# Minibinder Design Questions: A Clostridial Toxin

The target is a toxin from Clostridia, and the binder is a 68-residue minibinder.

Target sequence: MPYQYVEDFLDECGKLIDARQVDPFTNNPETKATLNILGYNPRVMLQEIKELEPDTLYKGPVPDIDSKYLGNVWIFKKDIQGYVIYIKLKIRIYRHYRELFVMSFHIDRPRKN

Starting binder sequence: HPSFIPNAVEKGMSLDEAKRLRLSFYQRVDQLSDAEYNEFVARPGLLISTPEDMARAEKLAAEIRARR

Predicted complex (target, then binder):
């Protein structure tokens, strides 16, 4: 429902990160492994997310049908240190509370064909 | 994966208390240097899923900071 345009979505992501209204979900095993490979901590990951540009949008907005939290899913792919990084984000809405949920931040599968 | 705020509310904490607890936690973590932060996030078994987890994590961050 909220944020039909990627520019508005990314602007809100930046505001939520600055306000500390974020779940970085760095216990996600794929995210954790990728951060270790990049030499990133969660602060650096969040800075990469604040710097996402609209032209890195891969897919979205799409409904998150299996979640009890309102909010659409937005997927970005960004080149970082020679890897393509799959970044899956959602702004969760719970009553009047909003937070950025970093669902995924991990190395995408390289394409050989 | 439930976020801390809804999880805390489902376990009986008021929304305002949950928001205050998380803000206090992040304010504590924001005071950490890069090296202190790296030590904090590397702690095995570090969880922030429940109010008890959050309080333990905040205490850990405070202990790391206090070594200065």
């Amino acid at each position: 429902m909220p944020y039909q345009y990627v520019e508005d979505f990314l602007d809100e992501c930046g505001k939520l990160i600055d306000a500390r209204q974020v779940d970085p979900f760095t216990n996600n095993p794929e995210t954790k492994a990728t951060l270790n490979i990049l030499g990133y901590n969660p602060r650096v990951m969040l800075q990469e997310i604040k710097e996402l540009e609209p032209d890195t949008l891969y897919k979205g907005p799409v409904p998150d049908i299996d979640s009890k939290y309102l909010g659409n899913v937005w997927i970005f792919k960004k080149d970082i240190q020679g890897y393509v990084i799959y970044i899956k984000l959602k702004i969760r809405i719970y009553r009047h509370y909003r937070e950025l949920f970093v669902m995924s931040f991990h190395i995408d599968r390289p394409r050989k064909n | 994966h439930p976020s801390f705020i809804p999880n805390a509310v489902e376990k009986g904490m008021s929304l305002d208390e949950a928001k205050r607890l998380r803000l206090s936690f992040y304010q504590r973590v924001d005071q950490l240097s890069d090296a202190e932060y790296n030590e904090f996030v590397a702690r095995p078994g570090l969880l922030i899923s429940t109010p008890e987890d959050m309080a333990r994590a905040e205490k850990l961050a405070a202990e790391i900071r206090a070594r200065r």

No laboratory affinity measurement supports the outcomes below; they are computed predictions, and so are the structures.

## Design 1

Could L15->V/D30->G, two substitutions in the binder's helix 2, weaken the interaction with the target?

Result: Yes, the pair is predicted to weaken it greatly, so the starting design remains the best design so far. Binder D30 forms a salt bridge with target R20, while binder L15 has no steady contact with the target. The model gives no dependable placement for the variant, so its new contacts are unknown. Glycine has no charged side chain, so losing the partner of R20 is a plausible cause. Because the substitutions come together, the share owed to each stays open.

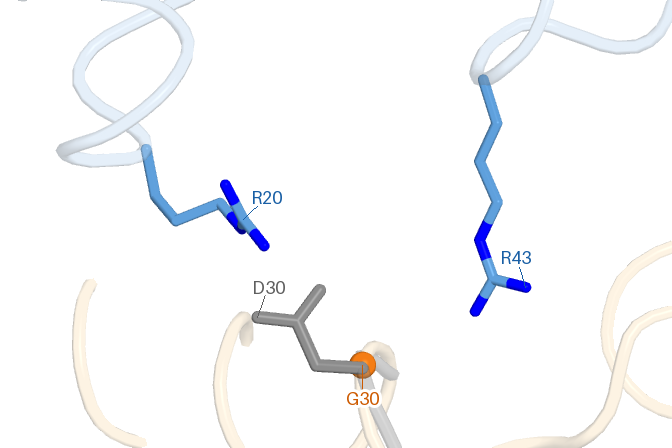
Close-up of D30->G near target R20 and R43, with the variant laid onto the earlier design's pose; the old side chain is gray, the new one orange and the target's residues blue. Throughout, dashed lines are the polar contacts of just the one model drawn; some don't hold up in repeat predictions, and the text doesn't count them.

## Design 2

Is binding to the target preserved, improved, or reduced following H1->W/V9->M, one substitution in the binder's first loop and one in helix 1?

Result: Reduced, according to the prediction, and neither substitution is kept. Binder H1 hydrogen-bonds to target D23, rests against target F25 and F101, and makes a backbone hydrogen bond to target R92. Binder V9 lies against target Y94. No reliable pose emerges for W1 or M9. Both new side chains are larger than the old ones, so crowding is a possible reason, though the model does not show it directly.

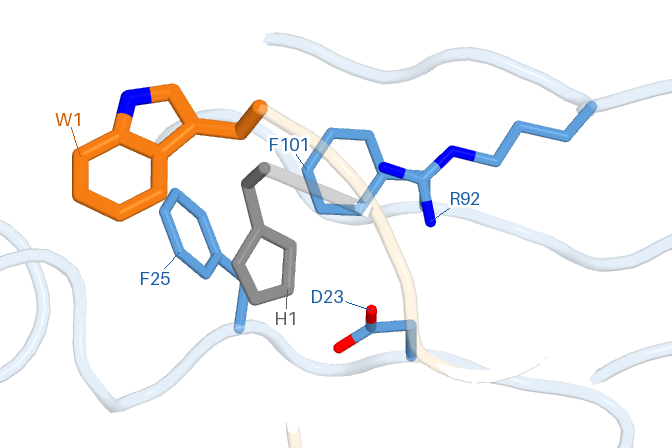
Close-up of H1->W with target D23, F25, R92 and F101.

## Design 3

Is S3->I/Y37->E, in the binder's first loop and helix 3, likely to make the binder stickier toward the target?

Result: No, likely less sticky, and the best design so far is unchanged. Binder S3 touches target R92 and hydrogen-bonds to target E99. Binder Y37 covers target N41, P42 and R43. The variant's arrangement is too uncertain to list what replaces these contacts. One inference is that isoleucine's side chain, which is purely hydrocarbon, cannot replace serine's hydrogen bond to E99. The pair does not reveal how much Y37->E contributes.

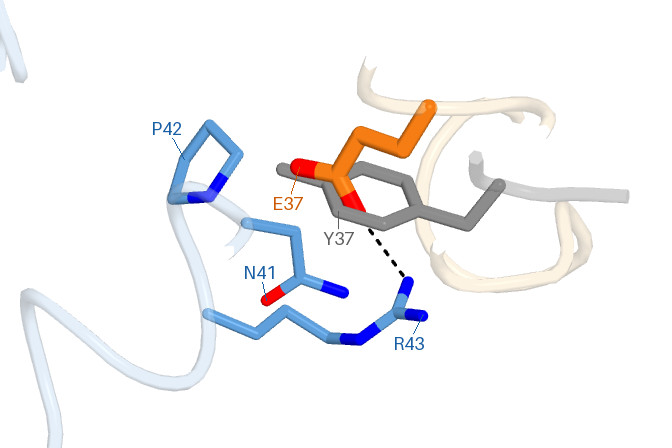
Close-up of Y37->E with target N41, P42 and R43.

## Design 4

Could P6->Y/L32->Q, in the binder's helix 1 and the loop after helix 2, weaken the interaction with the target?

Result: Yes, it likely weakens it, and neither substitution is carried forward. Binder P6 sits against target Y69 and Y94. Binder L32 makes a backbone hydrogen bond to target R43, so its side chain is not what forms that bond. The model cannot place either new residue with confidence. Tyrosine is much bulkier than proline, and a poor fit at position 6 is a reasonable guess, but the paired test cannot confirm it.

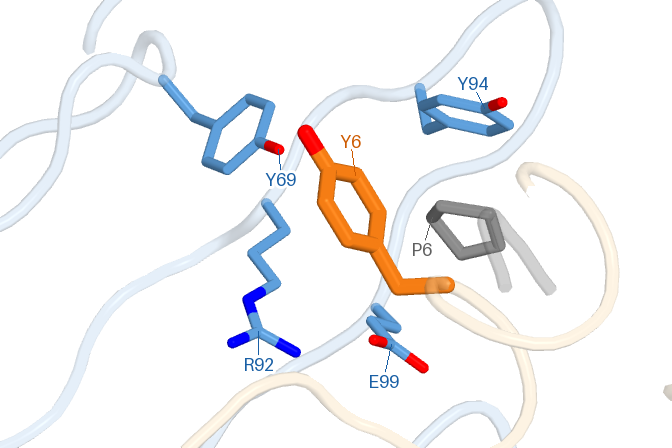
Close-up of P6->Y with target Y69, R92, Y94 and E99.

## Design 5

Is binding to the target preserved, improved, or reduced following R22->F in the binder's helix 2?

Result: Reduced, and by a large margin in the prediction, so R22 stays. Binder R22 hydrogen-bonds to target Y97 and forms a salt bridge with target E99. Phenylalanine leaves the model without a trustworthy pose. Here a single substitution is tested, so the predicted loss belongs to position 22. Phenylalanine is large but uncharged, and the likely problem is that it leaves the negative charge of E99 without its positive partner.

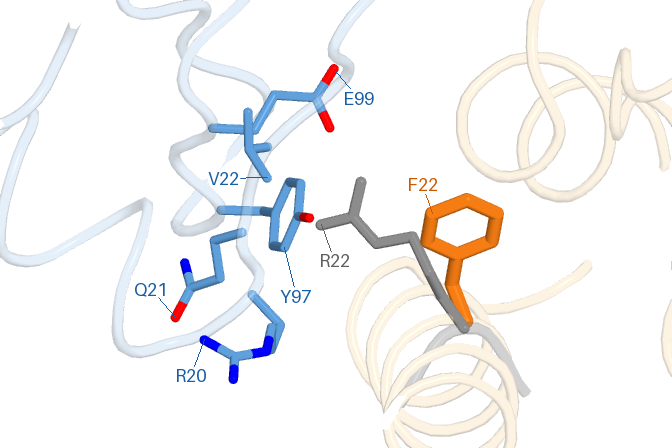
Close-up of R22->F near target R20, Q21, V22, Y97 and E99, with the variant laid onto the earlier design's pose.

## Design 6

Is P2->N/S3->D, a double substitution in the binder's first loop, likely to make the binder stickier toward the target?

Result: No, likely far less sticky, and the best design so far keeps P2 and S3. Binder P2 has only slight contact with target D23, Y69 and R92. Binder S3 is the more engaged of the two, touching target R92 and hydrogen-bonding to target E99. The new contacts cannot be read with confidence. Aspartate adds a negative charge close to E99, which is also negative, so repulsion may contribute. The effect of P2->N is not separated.

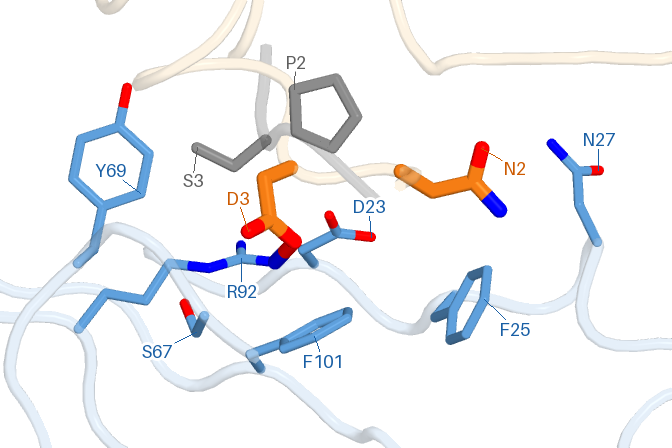
Close-up of P2->N/S3->D, with target D23, Y69, R92 and F101 among the residues drawn.

## Design 7

Could L46->V, in the loop after the binder's helix 3, weaken the interaction with the target?

Result: Yes, it likely weakens it, and L46 is retained. This is a mild swap, one hydrophobic side chain for a slightly smaller one. In the best design so far, binder L46 makes only marginal contact with target N27, and the variant yields no dependable pose. The contacts therefore do not explain the predicted loss. The lesson is modest: a residue with little visible contact can still matter to the prediction.

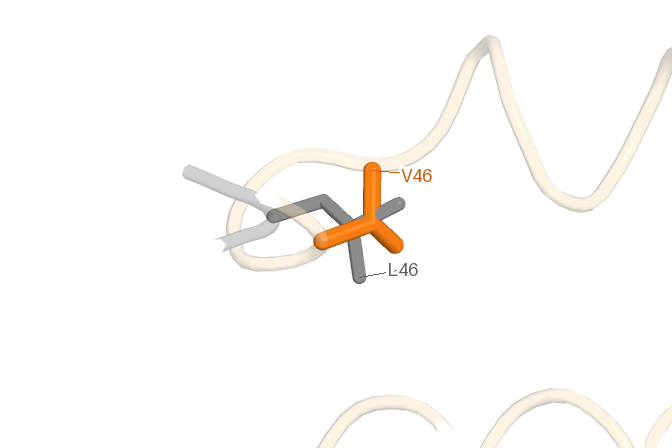
Close-up of L46->V, laid onto the earlier design's pose, with no target residue close enough to be drawn.

## Design 8

Is binding to the target preserved, improved, or reduced following V41->A/L46->H, in the binder's helix 3 and the loop after it?

Result: Reduced, as modelled, and both original residues stay. Binder V41 rests against target P42, while binder L46 only grazes target N27. The model offers no firm view of A41 or H46. Alanine is smaller than valine and would offer less hydrophobic surface to P42, which may be part of the cause. L46->H could equally be responsible, since the two are tested together.

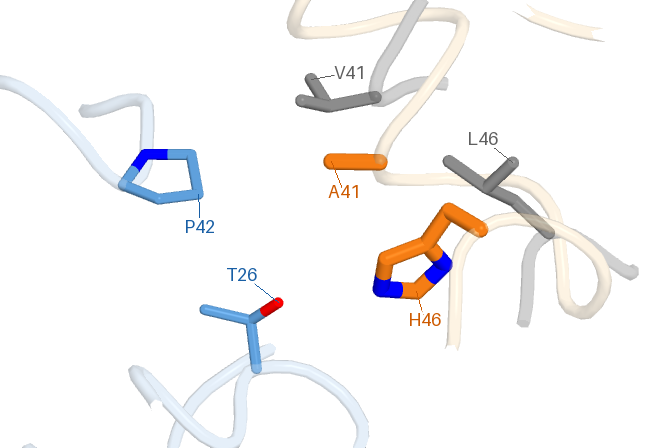
Close-up of V41->A/L46->H with target T26 and P42.

## Design 9

Is H1->Q, at the start of the binder's first loop, likely to make the binder stickier toward the target?

Result: Yes, likely stickier, and Q1 is carried forward in a new best design. Binder H1 had a hydrogen bond to target D23 and contact with target F25 and F101, plus a backbone hydrogen bond to target R92. Q1 keeps the backbone bond and the F101 contact but gives up the other two. Elsewhere, binder Y26 now meets target P24, and binder V41 and I48 both reach target F25. These added nonpolar contacts may outweigh what position 1 loses.

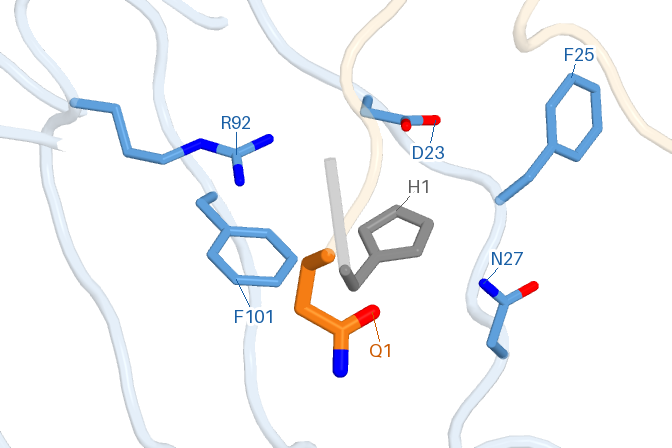
Close-up of H1->Q with target D23, F25, N27, R92 and F101.

## Design 10

Could P6->A/L47->N, in the binder's helix 1 and the loop after helix 3, weaken the interaction with the target?

Result: Unlikely; it should strengthen it greatly, and both substitutions join Q1 in the new best design. Binder P6 touched target Y69 and Y94. A6 instead touches target R92 and makes a backbone hydrogen bond to target Y94. Binder position 47 has only slight contact with target N27 before and after. Nearby, binder S3 gains a hydrogen bond to R92 and contact with target F101, and binder F4 gains a backbone hydrogen bond to target D23. Q1 loses its listed contacts, and binder I5 leaves target Y97. Alanine's smaller side chain may let this segment settle differently, but the gain cannot be assigned to either substitution alone.

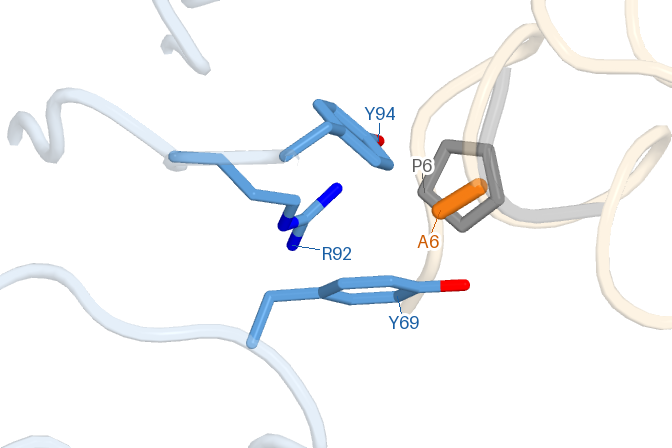
Close-up of P6->A with target Y69, R92 and Y94, the old binder laid onto the new pose.

## Design 11

Is binding to the target preserved, improved, or reduced following I5->R/L46->E, in the binder's helix 1 and the loop after helix 3?

Result: Reduced, with a large predicted drop, so the best design so far stands. Binder I5 lies against target Y94 and E99, and binder L46 now contacts target F25. Neither new side chain has a reliable placement. Arginine's charge could in principle suit E99, yet the pair still fares badly. Glutamate replaces a hydrophobic side chain beside the aromatic F25, which is a plausible mismatch, though the two effects are not separated.

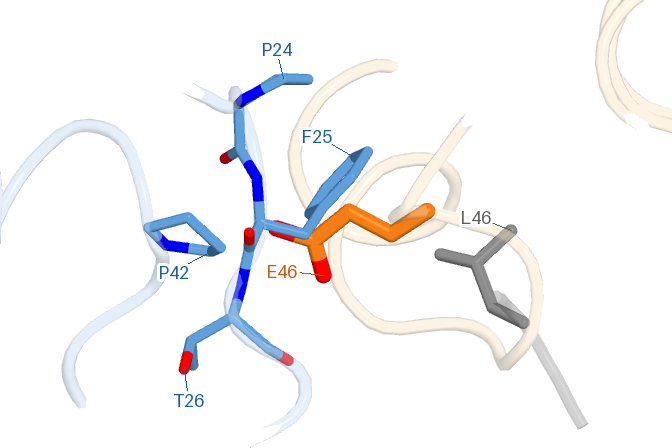
Close-up of L46->E near target P24, F25, T26 and P42, with the variant laid onto the earlier design's pose.

## Design 12

Is R22->K, in the binder's helix 2, likely to make the binder stickier toward the target?

Result: No, likely unchanged, and the best design so far keeps R22. Binder R22 forms salt bridges with target D23 and E99, hydrogen-bonds to target Y97, and touches target V22 and P24. K22 keeps both salt bridges but loses the rest. The first loop also rearranges: Q1 regains its contacts with target R92 and F101, while S3 loses its hydrogen bond to R92. Lysine shares arginine's positive charge, which probably explains why the prediction holds steady.

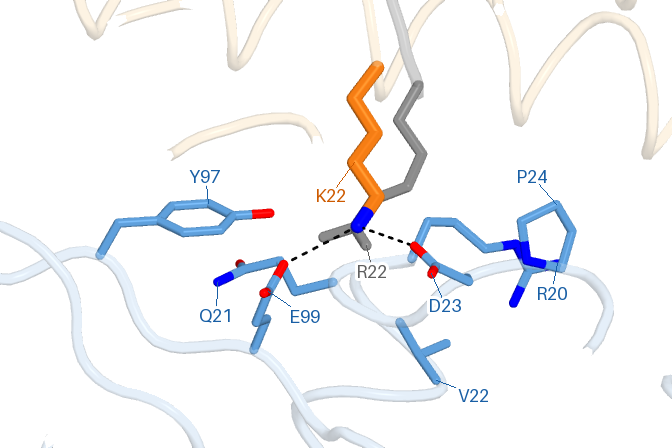
Close-up of R22->K, with target D23, P24, Y97 and E99 among the residues drawn.

## Design 13

Could R22->I/Y26->M, both in the binder's helix 2, weaken the interaction with the target?

Result: Yes, it likely weakens it severely, and neither substitution is kept. Binder R22 has its salt bridges to target D23 and E99 and its hydrogen bond to target Y97. Binder Y26 touches target R20 and P24, and its side chain hydrogen-bonds to the backbone of target V22. The variant has no trustworthy pose. Isoleucine cannot supply the positive charge that D23 and E99 face, a likely contributor. Any separate cost of Y26->M remains unknown.

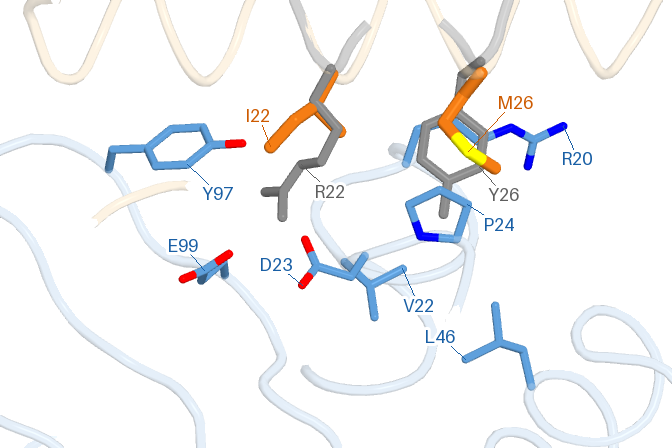
Close-up of R22->I/Y26->M, laid onto the earlier design's pose, with target R20, D23, P24, Y97 and E99 among the residues drawn.

## Design 14

Is binding to the target preserved, improved, or reduced following A6->K/L32->I, in the binder's helix 1 and the loop after helix 2?

Result: Reduced by a wide predicted margin, leaving the best design so far in place. Binder A6 touches target R92 and makes a backbone hydrogen bond to target Y94; K6 keeps only contact with Y94. I32 gains a backbone hydrogen bond to target R43, which does not rescue the pair. The whole pose shifts, and binder S3 loses its hydrogen bonds to R92 and target E99. Lysine and R92 are both positively charged, so repulsion may help drive the shift.

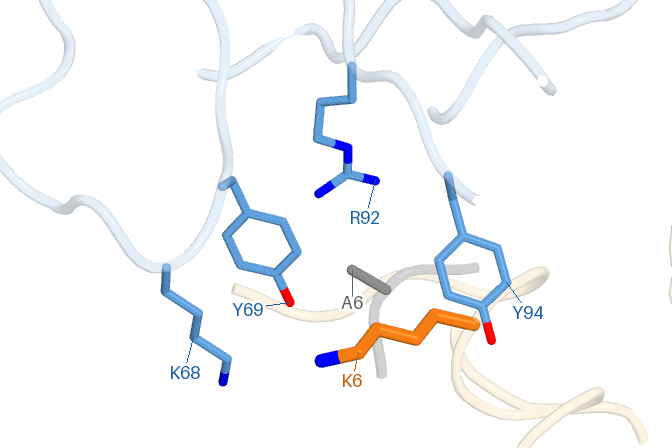
Close-up of A6->K with target K68, Y69, R92 and Y94.

## Design 15

Is S3->I, in the binder's first loop, likely to make the binder stickier toward the target?

Result: No, likely much less sticky, so S3 stays. Binder S3 hydrogen-bonds to target R92 and E99 and touches target F101. I3 touches target Y69, R92, Y97 and E99, and adds a backbone hydrogen bond to Y69. It thus has plenty of contact, but its side chain makes no hydrogen bonds. With only one substitution made, the predicted loss traces to position 3. The likely reason is that a nonpolar side chain cannot satisfy the charged pair R92 and E99.

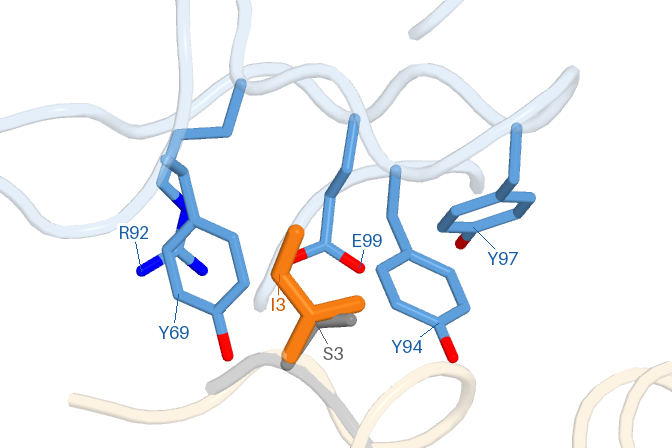
Close-up of S3->I with target Y69, R92, Y94, Y97 and E99, the old binder laid onto the new pose.

## Design 16

Could V9->Q/R22->L, in the binder's helix 1 and helix 2, weaken the interaction with the target?

Result: Yes, it is expected to weaken it greatly, and the best design so far is unchanged. Binder V9 has only slight contact with target Y69. Binder R22 carries far more of the interface, through target D23, E99 and Y97. The model cannot settle on a pose for the variant. Leucine is uncharged, so losing both salt bridges is the likelier problem, but the paired test leaves some doubt about V9->Q.

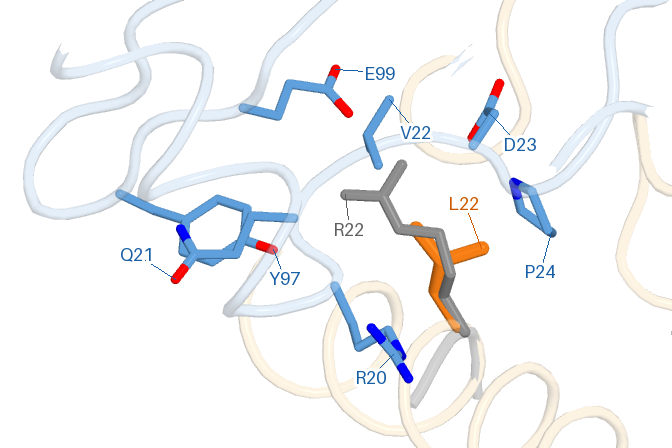
Close-up of R22->L, laid onto the earlier design's pose, with target D23, P24, Y97 and E99 among the residues drawn.

## Design 17

Is binding to the target preserved, improved, or reduced following Y37->N/I48->L, in the binder's helix 3 and the loop after it?

Result: Reduced, again with a large predicted loss, and both original residues remain. Binder Y37 covers target F25, N41, P42 and R43, and its side chain hydrogen-bonds to the backbone of R43. N37 touches only N41. Binder I48 contacts target D23, P24 and F25, whereas L48 only skims target N27. The pose shifts, and binder S3 loses its contacts with target R92, E99 and F101. Asparagine lacks tyrosine's broad aromatic ring, which may account for part of the loss.

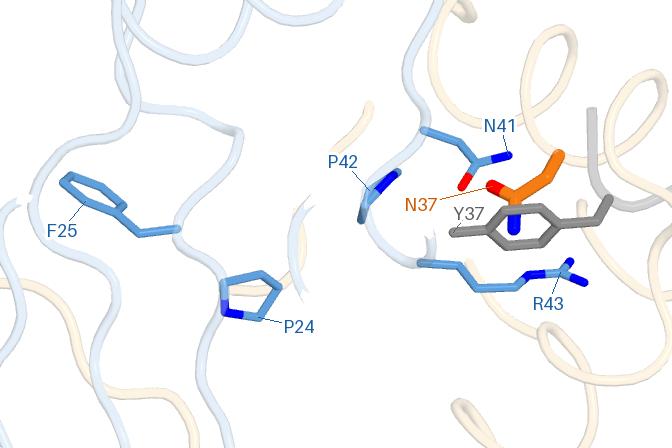
Close-up of Y37->N with target P24, F25, N41, P42 and R43.

## Design 18

Is D34->Y, in the binder's helix 3, likely to make the binder stickier toward the target?

Result: No, likely far less sticky, and D34 stays. Binder D34 has only slight contact with target R43. Y34 gains more: it touches target N36 and G39 and hydrogen-bonds to N36, through both its side chain and its backbone. Yet the pose shifts, and binder S3 loses its hydrogen bond to target R92. R22->K brings a similar loss at S3 without a clear predicted penalty, so the contacts do not fully explain this result.

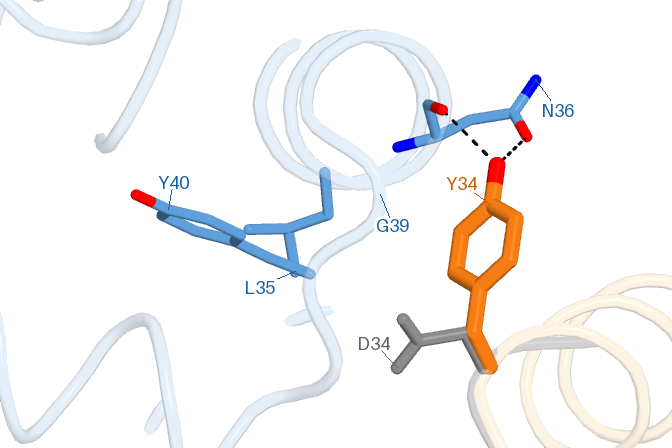
Close-up of D34->Y with target L35, N36, G39 and Y40, the old binder laid onto the new pose.

## The Overall Best Design

The overall best is the design carrying H1->Q, P6->A and L47->N, predicted to bind far better than the starting design.

Final binder sequence: QPSFIANAVEKGMSLDEAKRLRLSFYQRVDQLSDAEYNEFVARPGLNISTPEDMARAEKLAAEIRARR

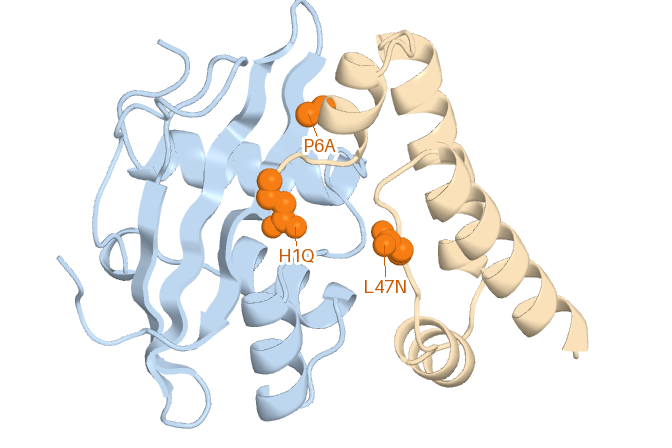
The whole final complex, with the target pale blue, the binder pale orange and the side chains that differ from the start shown as orange spheres.

## What This Target Wants from a Binder

The predictions favor a positive side chain at binder position 22, facing target D23 and E99. Lysine does about as well as arginine, phenylalanine alone does far worse, and isoleucine and leucine fail in pairs. At binder position 3 they favor serine, small and able to hydrogen-bond to target R92 and E99. Isoleucine alone is costly there, and aspartate does badly alongside another substitution.

Position 6 appears to prefer a small residue: alanine belongs to the best design, while tyrosine and lysine appear in weaker pairs. Alanine's own share is uncertain because L47->N came with it. At position 1, glutamine is favored over histidine, and tryptophan does poorly in a pair.

Around target F25 and P42, the predictions favor keeping tyrosine at 37, valine at 41, leucine at 46 and isoleucine at 48. Only the leucine has support from a single substitution; the others rest on paired tests. D34 is also best left alone, since tyrosine there is costly despite its new contacts. Keeping D30 opposite target R20, and Y26 near target R20 and P24, is sensible but less certain.

What to avoid, then, is removing the positive charge at 22, placing a greasy side chain at 3, or adding bulk or positive charge at 6. More contact is not a reliable sign of better predicted binding: what counts is whether the side chain's chemistry matches the target residues it meets.